# Mutations in a minibinder against a DUF1877 family protein

The target is a DUF1877 family protein from Rhodocyclaceae, or possibly one domain of it.

Target sequence: MEFMTCIVSADEDEYSDLAASASPLHEWSGIESPGLDTARLAALHSLLTGDPLHVAMDYCEPVCVVEGDNETLILRIDTSLADALVELDEEALETVAAELAATEAFEGNENGEEGVFELLTALAELAQLAESQGQLLFVWIRIVQD

Starting binder sequence: QKIYIYEENPEKFIEAMKRILERVLKKNGLEEIFNLLKKKDKKEFKGYAAFILNELKVLTRDKKKVEKIYEALKAAQ

The two are predicted to dock like this:
């Protein structure tokens, strides 16, 4: 059983269309996010806001689920994380990437600090795009059976 | 296939999530986590369910993370 994930920029009223899509990155701006599982997103959130990790369930809110042939979950990323990402300049991205790479959530990361920096930069750029268009960030998770 | 939107019908959304999670967690040897999760109120269930589904690939390989989630669910009772 595998999971396909991406993070996309979309309007609030688009998340049911997003849930129905087999290929969101063809229609919405976004990034593939296999390196940004929930533990890594929670570590990032905690670094940026100071919140404890046990509040991780509060910053990614499930809003839509597709049951059946194409089981899919849509999470809305809280604006507190999106806003924090928008505020990161290049120096902050380097610092946060170094700190994030040292966390337990990134243990075993093959690409090291450079890979974390690239991922964080892509996510921050997506957050900036979303803000500029008055949009939100969503996580799209597809459950792939056998 | 059916689409469930939490704001439109929270009860049906939670029921659909429970069906999916029961199947997925049972297939991956994590039924004990589902048994604790199904006892949570609607709000807590929704938050933990999304977290666990997004983490599932890691949870099947990392017993320390499974234990951390189990203890967190147990402590919240």
């Amino acid at each position: 059983m595998e999971f396909m994930t991406c993070i996309v920029s979309a309007d609030e009223d688009e998340y049911s269309d997003l849930a129905a899509s087999a290929s969101p990155l063809h229609e919405w701006s976004g990034i593939e996010s296999p390196g940004l599982d929930t533990a890594r997103l929670a570590a990032l959130h905690s670094l940026l806001t100071g919140d404890p990790l046990h509040v991780a369930m509060d910053y990614c809110e499930p809003v839509c689920v597709v049951e059946g042939d194409n089981e899919t979950l849509i999470l809305r990323i809280d604006t507190s994380l999106a806003d924090a990402l928008v505020e990161l300049d290049e120096e902050a991205l380097e610092t946060v990437a170094a700190e994030l790479a040292a966390t337990e959530a990134f243990e075993g990361n093959e690409n090291g600090e450079e890979g974390v920096f690239e991922l964080l930069t892509a996510l921050a750029e997506l957050a900036q795009l979303a803000e500029s268009q008055g949009q939100l960030l969503f996580v799209w998770i597809r459950i792939v059976q056998d | 296939q059916k689409i469930y939107i939490y704001e439109e019908n929270p009860e049906k959304f939670i029921e659909a999530m429970k069906r999916i999670l029961e199947r997925v967690l049972k297939k991956n040897g994590l039924e004990e986590i589902f048994n604790l999760l199904k006892k949570k109120d609607k709000k807590e269930f929704k938050g933990y369910a999304a977290f666990i589904l997004n983490e599932l690939k890691v949870l099947t390989r990392d017993k320390k993370k499974v234990e951390k989630i189990y203890e967190a669910l147990k402590a919240a009772q």

All structures and effects described here are predictions from a structural model, unverified by experiment.

## Lys2Arg, Lys46Arg and Phe51Tyr

The first mutant changes the binder by Lys2Arg, Lys46Arg and Phe51Tyr, and predicted binding holds. In the binder's strand, Arg2 keeps the backbone hydrogen bond to target Glu67. In its third helix, Arg46 gives up a salt bridge with target Glu61 but gains a hydrogen bond to the backbone of Pro62, while Tyr51 extends its contact from target Thr38 to Met57. These changes may cancel, or each may matter little. The starting binder remains the best design so far.

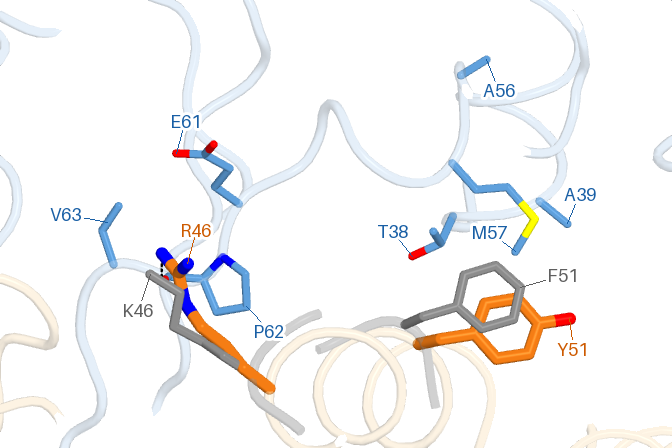
Lys46Arg and Phe51Tyr near target Thr38, Met57, Glu61 and Pro62, with old side chains gray, new ones orange and target residues blue. These views use one predicted model apiece and draw its polar contacts as dashes; the text counts only contacts that most of the models share.

## Tyr6Lys, Ala16Gly and Asn54Arg

Given Tyr6Lys, Ala16Gly and Asn54Arg, predicted binding drops. Lys6, just past the binder's strand, gains a salt bridge with target Glu61 but sits near the like charge of target Arg76. Gly16 may loosen the first helix, as glycine often does. Arg54 turns toward target Met57, losing the asparagine's hydrogen bond to Thr38 and its contact with Ile141. Any of these could be responsible, and none is kept.

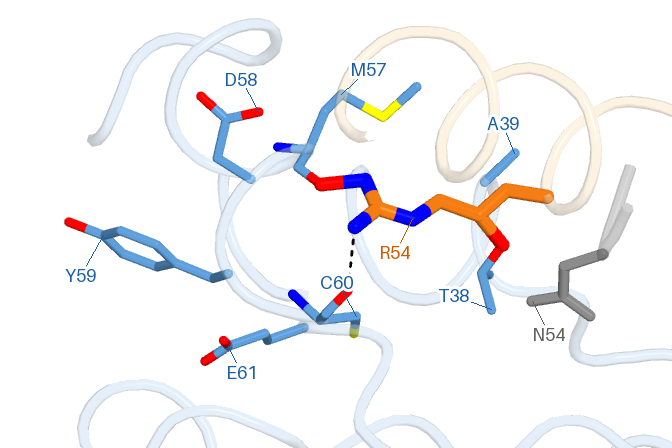
Asn54Arg with target Thr38, Ala39 and Met57 through Glu61.

## Ile20Thr

For Ile20Thr, the predicted trend in binding is flat. Ile20, in the binder's first helix, rests against target Glu67 and Glu71, whereas the smaller threonine only grazes the surface. The isoleucine's full bulk appears unnecessary, but the mutation brings no advantage and is set aside.

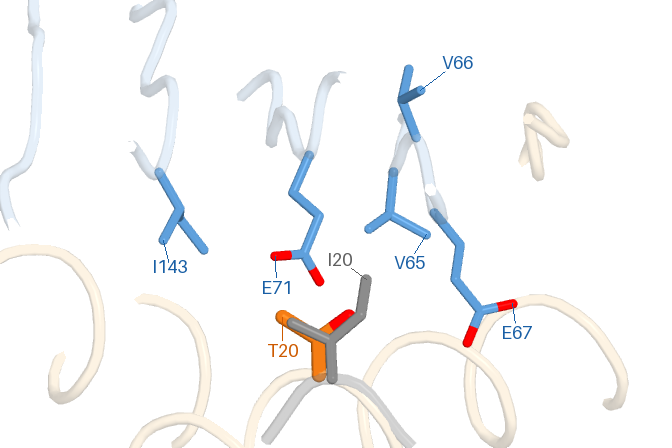
Ile20Thr beside target Val65, Glu67, Glu71 and Ile143.

## Lys42Ala

Under Lys42Ala, predicted binding is preserved. Neither side chain at this position in the binder's third helix makes lasting contact with the target, which probably explains the indifference. Lys42 stays.

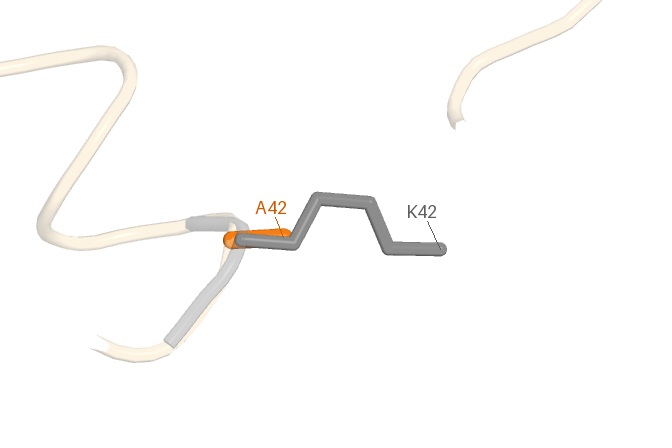
Lys42Ala, with no target residue close enough to be drawn.

## Phe13Asn

Phe13Asn is predicted to impair binding. From the binder's first helix, Phe13 lies across the target strand from Pro62 to Val65. Asparagine is too small and polar to cover this largely nonpolar stretch and only brushes it, while binder Tyr4 also loses its packing against target Val65. New contacts elsewhere apparently do not compensate, and Phe13 is retained.

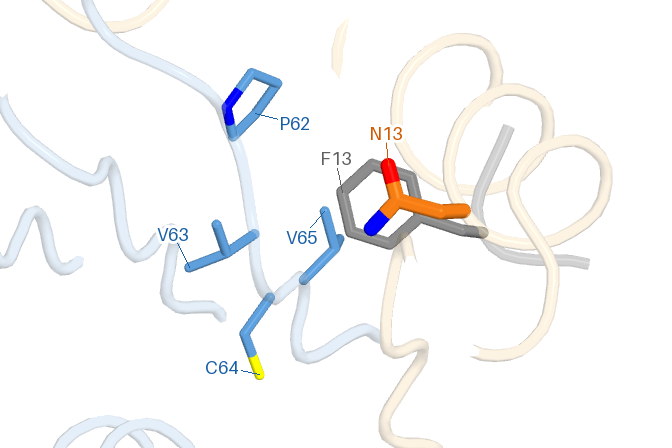
Phe13Asn over target Pro62, Val63, Cys64 and Val65.

## Gly47Ile, Phe51Tyr and Ala72Met

The next mutant combines Gly47Ile, Phe51Tyr and Ala72Met, and predicted binding improves. Binder positions 47 and 72, in the third and fourth helices, previously made no lasting target contact. Now Ile47 meets target Met57 and Asp58, Met72 also reaches Met57, and Tyr51 adds Ala39 and Met57 to its contact with Thr38.

Enclosing the target's methionine in hydrophobic side chains plausibly explains the gain. No mutation can take the credit alone, and Tyr51 has already appeared in a neutral mutant. All three are carried forward in the best design so far.

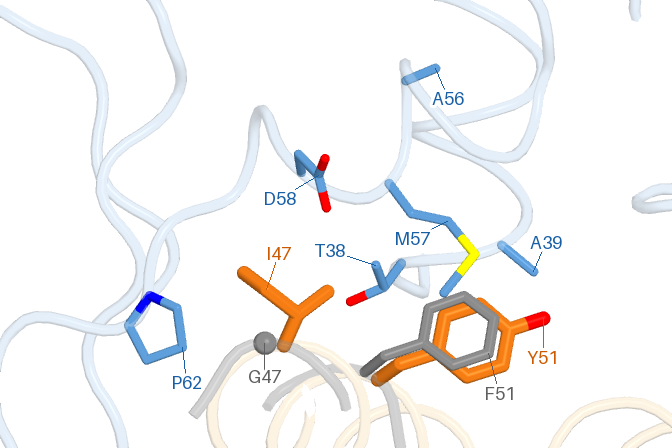
Phe51Tyr and Gly47Ile around target Thr38, Ala39, Met57 and Asp58.

## Tyr4Met

With Tyr4Met, predicted binding stays level. Methionine keeps both the backbone hydrogen bond and the packing between this binder strand position and target Val65. Strand pairing runs through the main chain, so the ring seems dispensable. The mutation is not adopted.

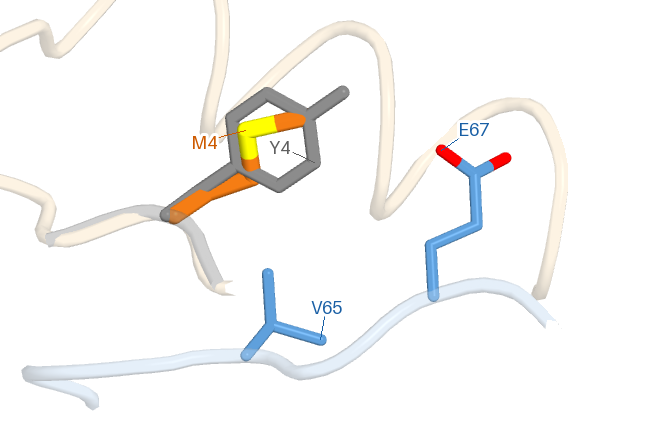
Tyr4Met beside target Val65 and Glu67.

## Leu56Met

For Leu56Met, the predicted trend in binding is upward. Both side chains, in the binder's third helix, touch target Phe3. Around them, binder Val24 gains contact with Phe3 as Leu53 loses it, and binder Lys68 settles against target Glu104. Flexible methionine may let its neighbours fit better than branched leucine does, though the contacts give no clear cause. Met56 joins the best design so far.

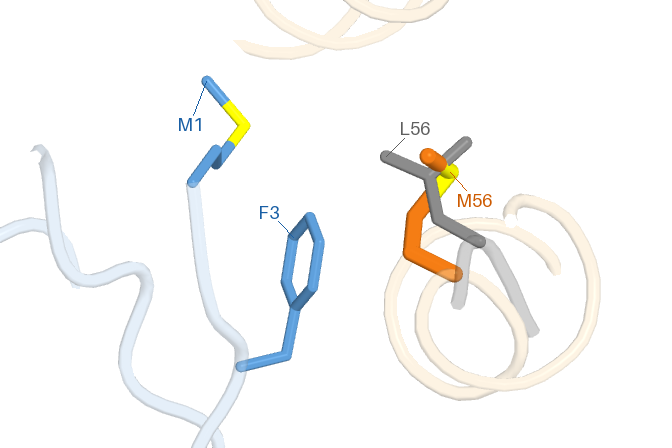
Leu56Met near target Met1 and Phe3.

## Lys65Asn

Under Lys65Asn, predicted binding is impaired. Lys65, in the binder's fourth helix, only skims target Glu104, Ala105 and Glu107, and asparagine loses even that contact. Opposite charges attract without close packing, so the lysine may contribute more to binding this acidic loop than its light touch suggests. It is retained.

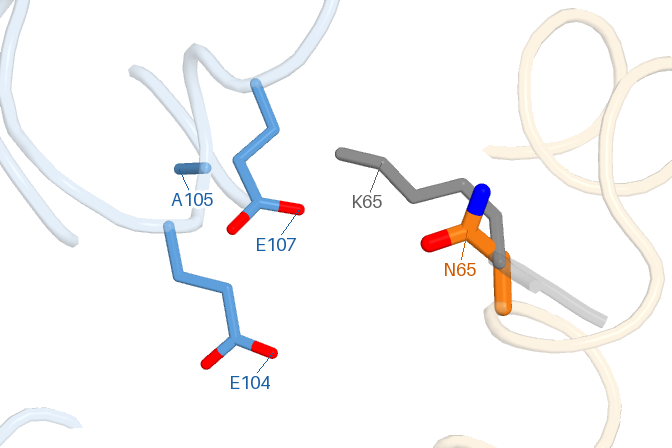
Lys65Asn near target Glu104, Ala105 and Glu107.

## Glu55Gln

Glu55Gln is predicted to improve binding. Glu55, in the binder's third helix, holds a negative charge close to target Asp37. Glutamine has nearly the same shape without the charge and lies against target Asp37 and Ala39. The hydrogen bond to the Ala39 backbone is lost, and binder Tyr51 replaces Asn54 as the hydrogen-bond partner of target Thr38. Relief of repulsion is the likely benefit, and Gln55 enters the best design so far.

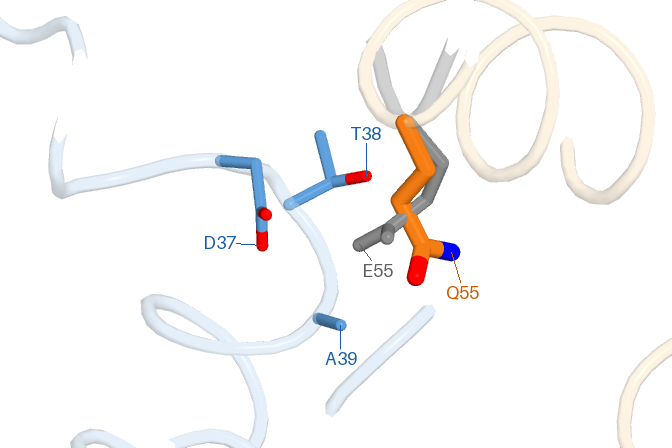
Glu55Gln beside target Asp37, Thr38 and Ala39.

## Lys46Leu

The next mutation is Lys46Leu, and predicted binding holds. Leucine keeps the binder's contact with target Pro62 but cannot form the salt bridge to Glu61. Together with the earlier arginine mutant, this suggests that the bridge adds little. Lys46 stays.

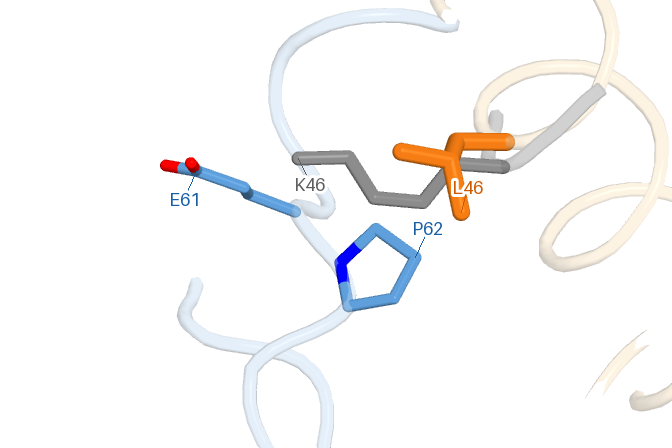
Lys46Leu beside target Glu61 and Pro62.

## Ile20Lys

Given Ile20Lys, predicted binding drops sharply. In place of the isoleucine's packing against target Glu67 and Glu71, the lysine forms a salt bridge with Glu71, hydrogen-bonds to the Val66 backbone and touches Ile143. However, binder Val24, Lys27 and Leu53 lose their respective contacts with target Phe3, Met1 and Leu73.

Since threonine is tolerated here, the trouble is probably a long, charged side chain that is costly to bury and displaces its neighbours. The mutation is rejected.

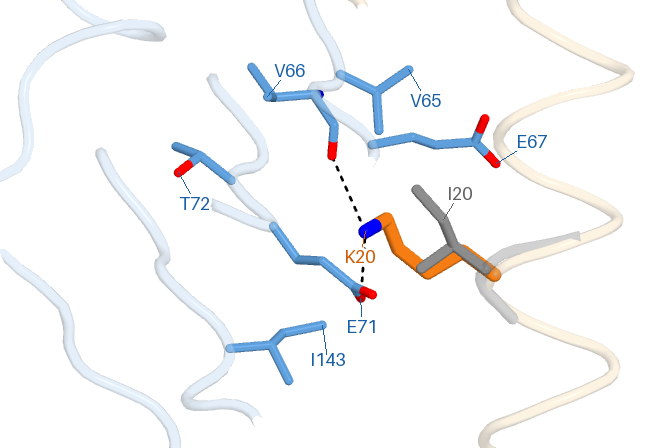
Ile20Lys among target Val66, Glu67, Glu71 and Ile143.

## Lys27Gln

For Lys27Gln, the predicted trend in binding is flat. Both side chains reach from the binder's first helix to target Met1, a contact that seems to need no charge. Lys27 stays.

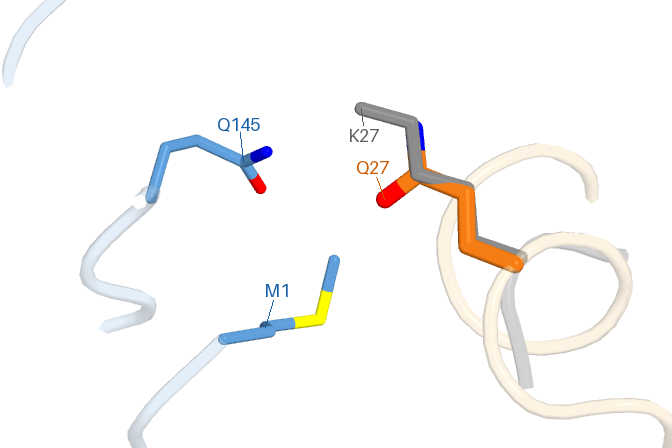
Lys27Gln near target Met1 and Gln145.

## Lys2Ile

Under Lys2Ile, predicted binding is preserved. Like lysine and arginine, isoleucine maintains the binder strand's backbone hydrogen bond to target Glu67, so the side chain appears to matter little. The mutation is not carried forward.

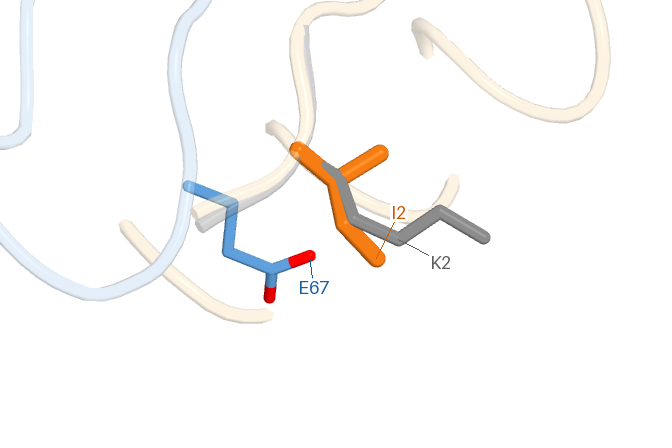
Lys2Ile beside target Glu67.

## Glu7Asp

Glu7Asp is predicted to make little difference to binding. Glu7, in the loop after the binder's strand, has only a glancing contact with target Tyr15. The shorter aspartate loses it at no apparent cost, and the best design so far is unchanged.

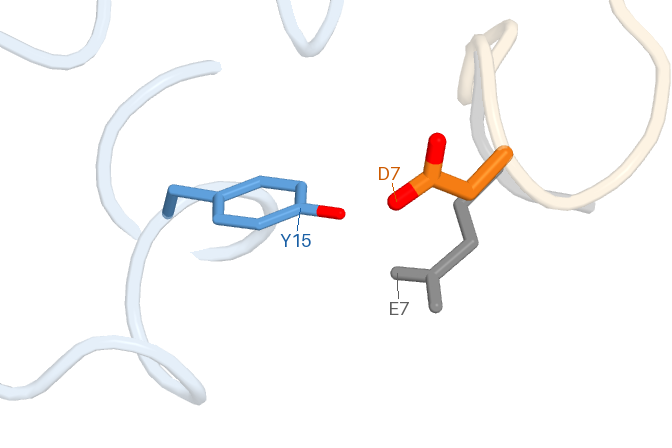
Glu7Asp near target Tyr15.

## Tyr48Asp, Met56Phe and Val58Ile

This mutant alters the binder's third helix by Tyr48Asp, Met56Phe and Val58Ile, and predicted binding worsens. Asp48 withdraws most of the cover that tyrosine gave target Met57. Phe56 touches target Met1 as well as Phe3, while binder Lys27 and Val24 lose their contacts with those residues. Ile58, like valine, only grazes target Asp37. Uncovering Met57 and crowding near Phe3 are both plausible causes, and none of the mutations is kept.

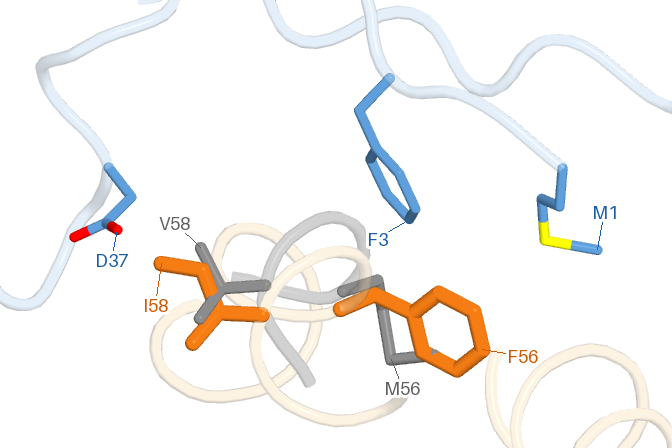
Met56Phe and Val58Ile with target Met1, Phe3 and Asp37.

## Ile3Arg, Tyr6Ser and Arg23Tyr

With Ile3Arg, Tyr6Ser and Arg23Tyr, predicted binding falls steeply. The binder moves to a different position on the target. Ile3's contact with target Val66, Tyr6's pairing with Val63 and Arg23's salt bridge with Glu71 all disappear, as do the backbone bonds from binder Lys2 and Tyr4. Strand pairing may depend on the side chains that support it, although the individual effects cannot be separated. The mutant is discarded.

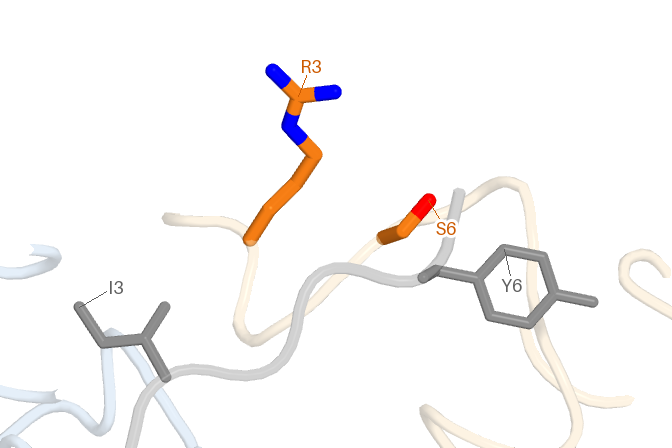
Ile3Arg and Tyr6Ser, with the old binder laid onto the new pose and no target residue close enough to be drawn.

## Arg23Asn, Asn28Asp and Lys65His

For Arg23Asn, Asn28Asp and Lys65His, the predicted trend in binding is steeply downward. Asn23, in the binder's first helix, loses the salt bridge to target Glu71. Asp28 loses a faint contact with target Met1, and His65 no longer reaches the loop bearing target Glu104 and Glu107. Each mutation makes the binder less positive toward an acidic target, which may explain the size of the loss. None is carried forward.

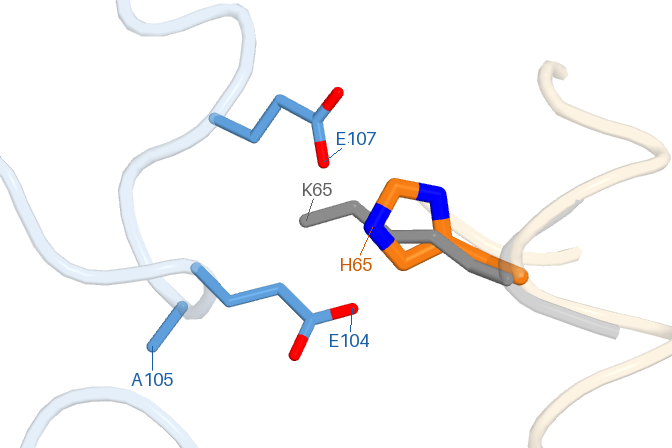
Lys65His near target Glu104, Ala105 and Glu107.

## Met56Ala

Under Met56Ala, predicted binding is preserved. Alanine still touches target Phe3, and binder Leu53 and Asn54 gain contact with that ring as Val24 loses it. The earlier gain over leucine therefore probably owes more to the accommodation of neighbours than to methionine's size or sulfur. Met56 stays.

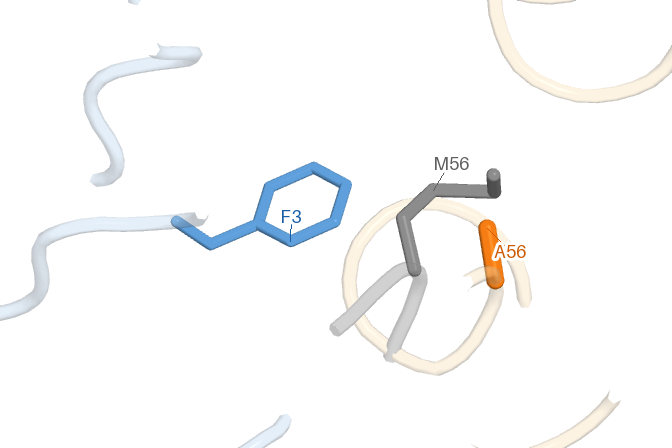
Met56Ala beside target Phe3.

## The final design and what the target favors

The best design overall carries Gly47Ile, Phe51Tyr, Glu55Gln, Leu56Met and Ala72Met. It is predicted to bind far better than the starting binder, and its interface is modelled with confidence.

Final binder sequence: QKIYIYEENPEKFIEAMKRILERVLKKNGLEEIFNLLKKKDKKEFKIYAAYILNQMKVLTRDKKKVEKIYEMLKAAQ

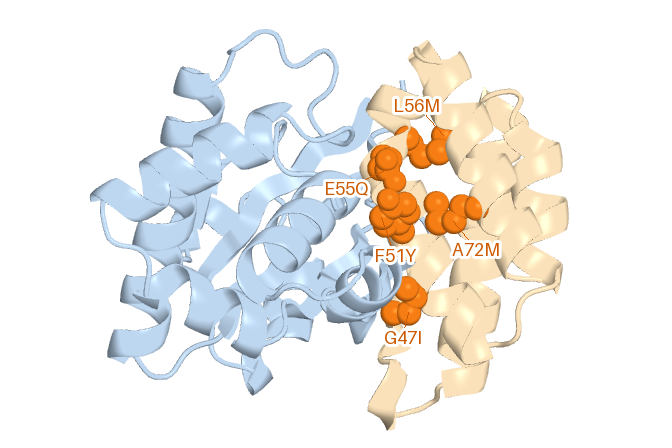
The final complex, with the target pale blue, the binder pale orange and the side chains that differ from the start as orange spheres.

The predictions favor a binder that pairs its strand with the target's, through backbone bonds from binder positions 2, 4 and 6 to target Glu67, Val65 and Val63. Positions 2 and 4 accept other side chains, while Ile3 and Tyr6 are safer left in place. Beside this pairing, binder position 13 favors a large nonpolar group such as phenylalanine over target Pro62 to Val65.

Around target Met57, the predictions favor hydrophobic cover, supplied collectively by binder Ile47, Tyr48, Tyr51 and Met72. Near target Phe3, binder position 56 does well with methionine or alanine and less well with leucine. Phenylalanine there is suspect, though tested only alongside other mutations.

The favored charges depend on location. Binder position 55 prefers a neutral side chain beside target Asp37, and position 65 prefers lysine near the target's acidic loop. Arg23 opposite target Glu71 is probably worth keeping, although it is never changed alone, whereas the charges at binder positions 27, 42 and 46 appear optional. Position 20 suits a compact, uncharged residue.

The main things to avoid, according to the predictions, are a small polar residue at binder position 13, an acid facing target Asp37, loss of the positive charge at binder position 65, and lysine at position 20, even though it forms a salt bridge.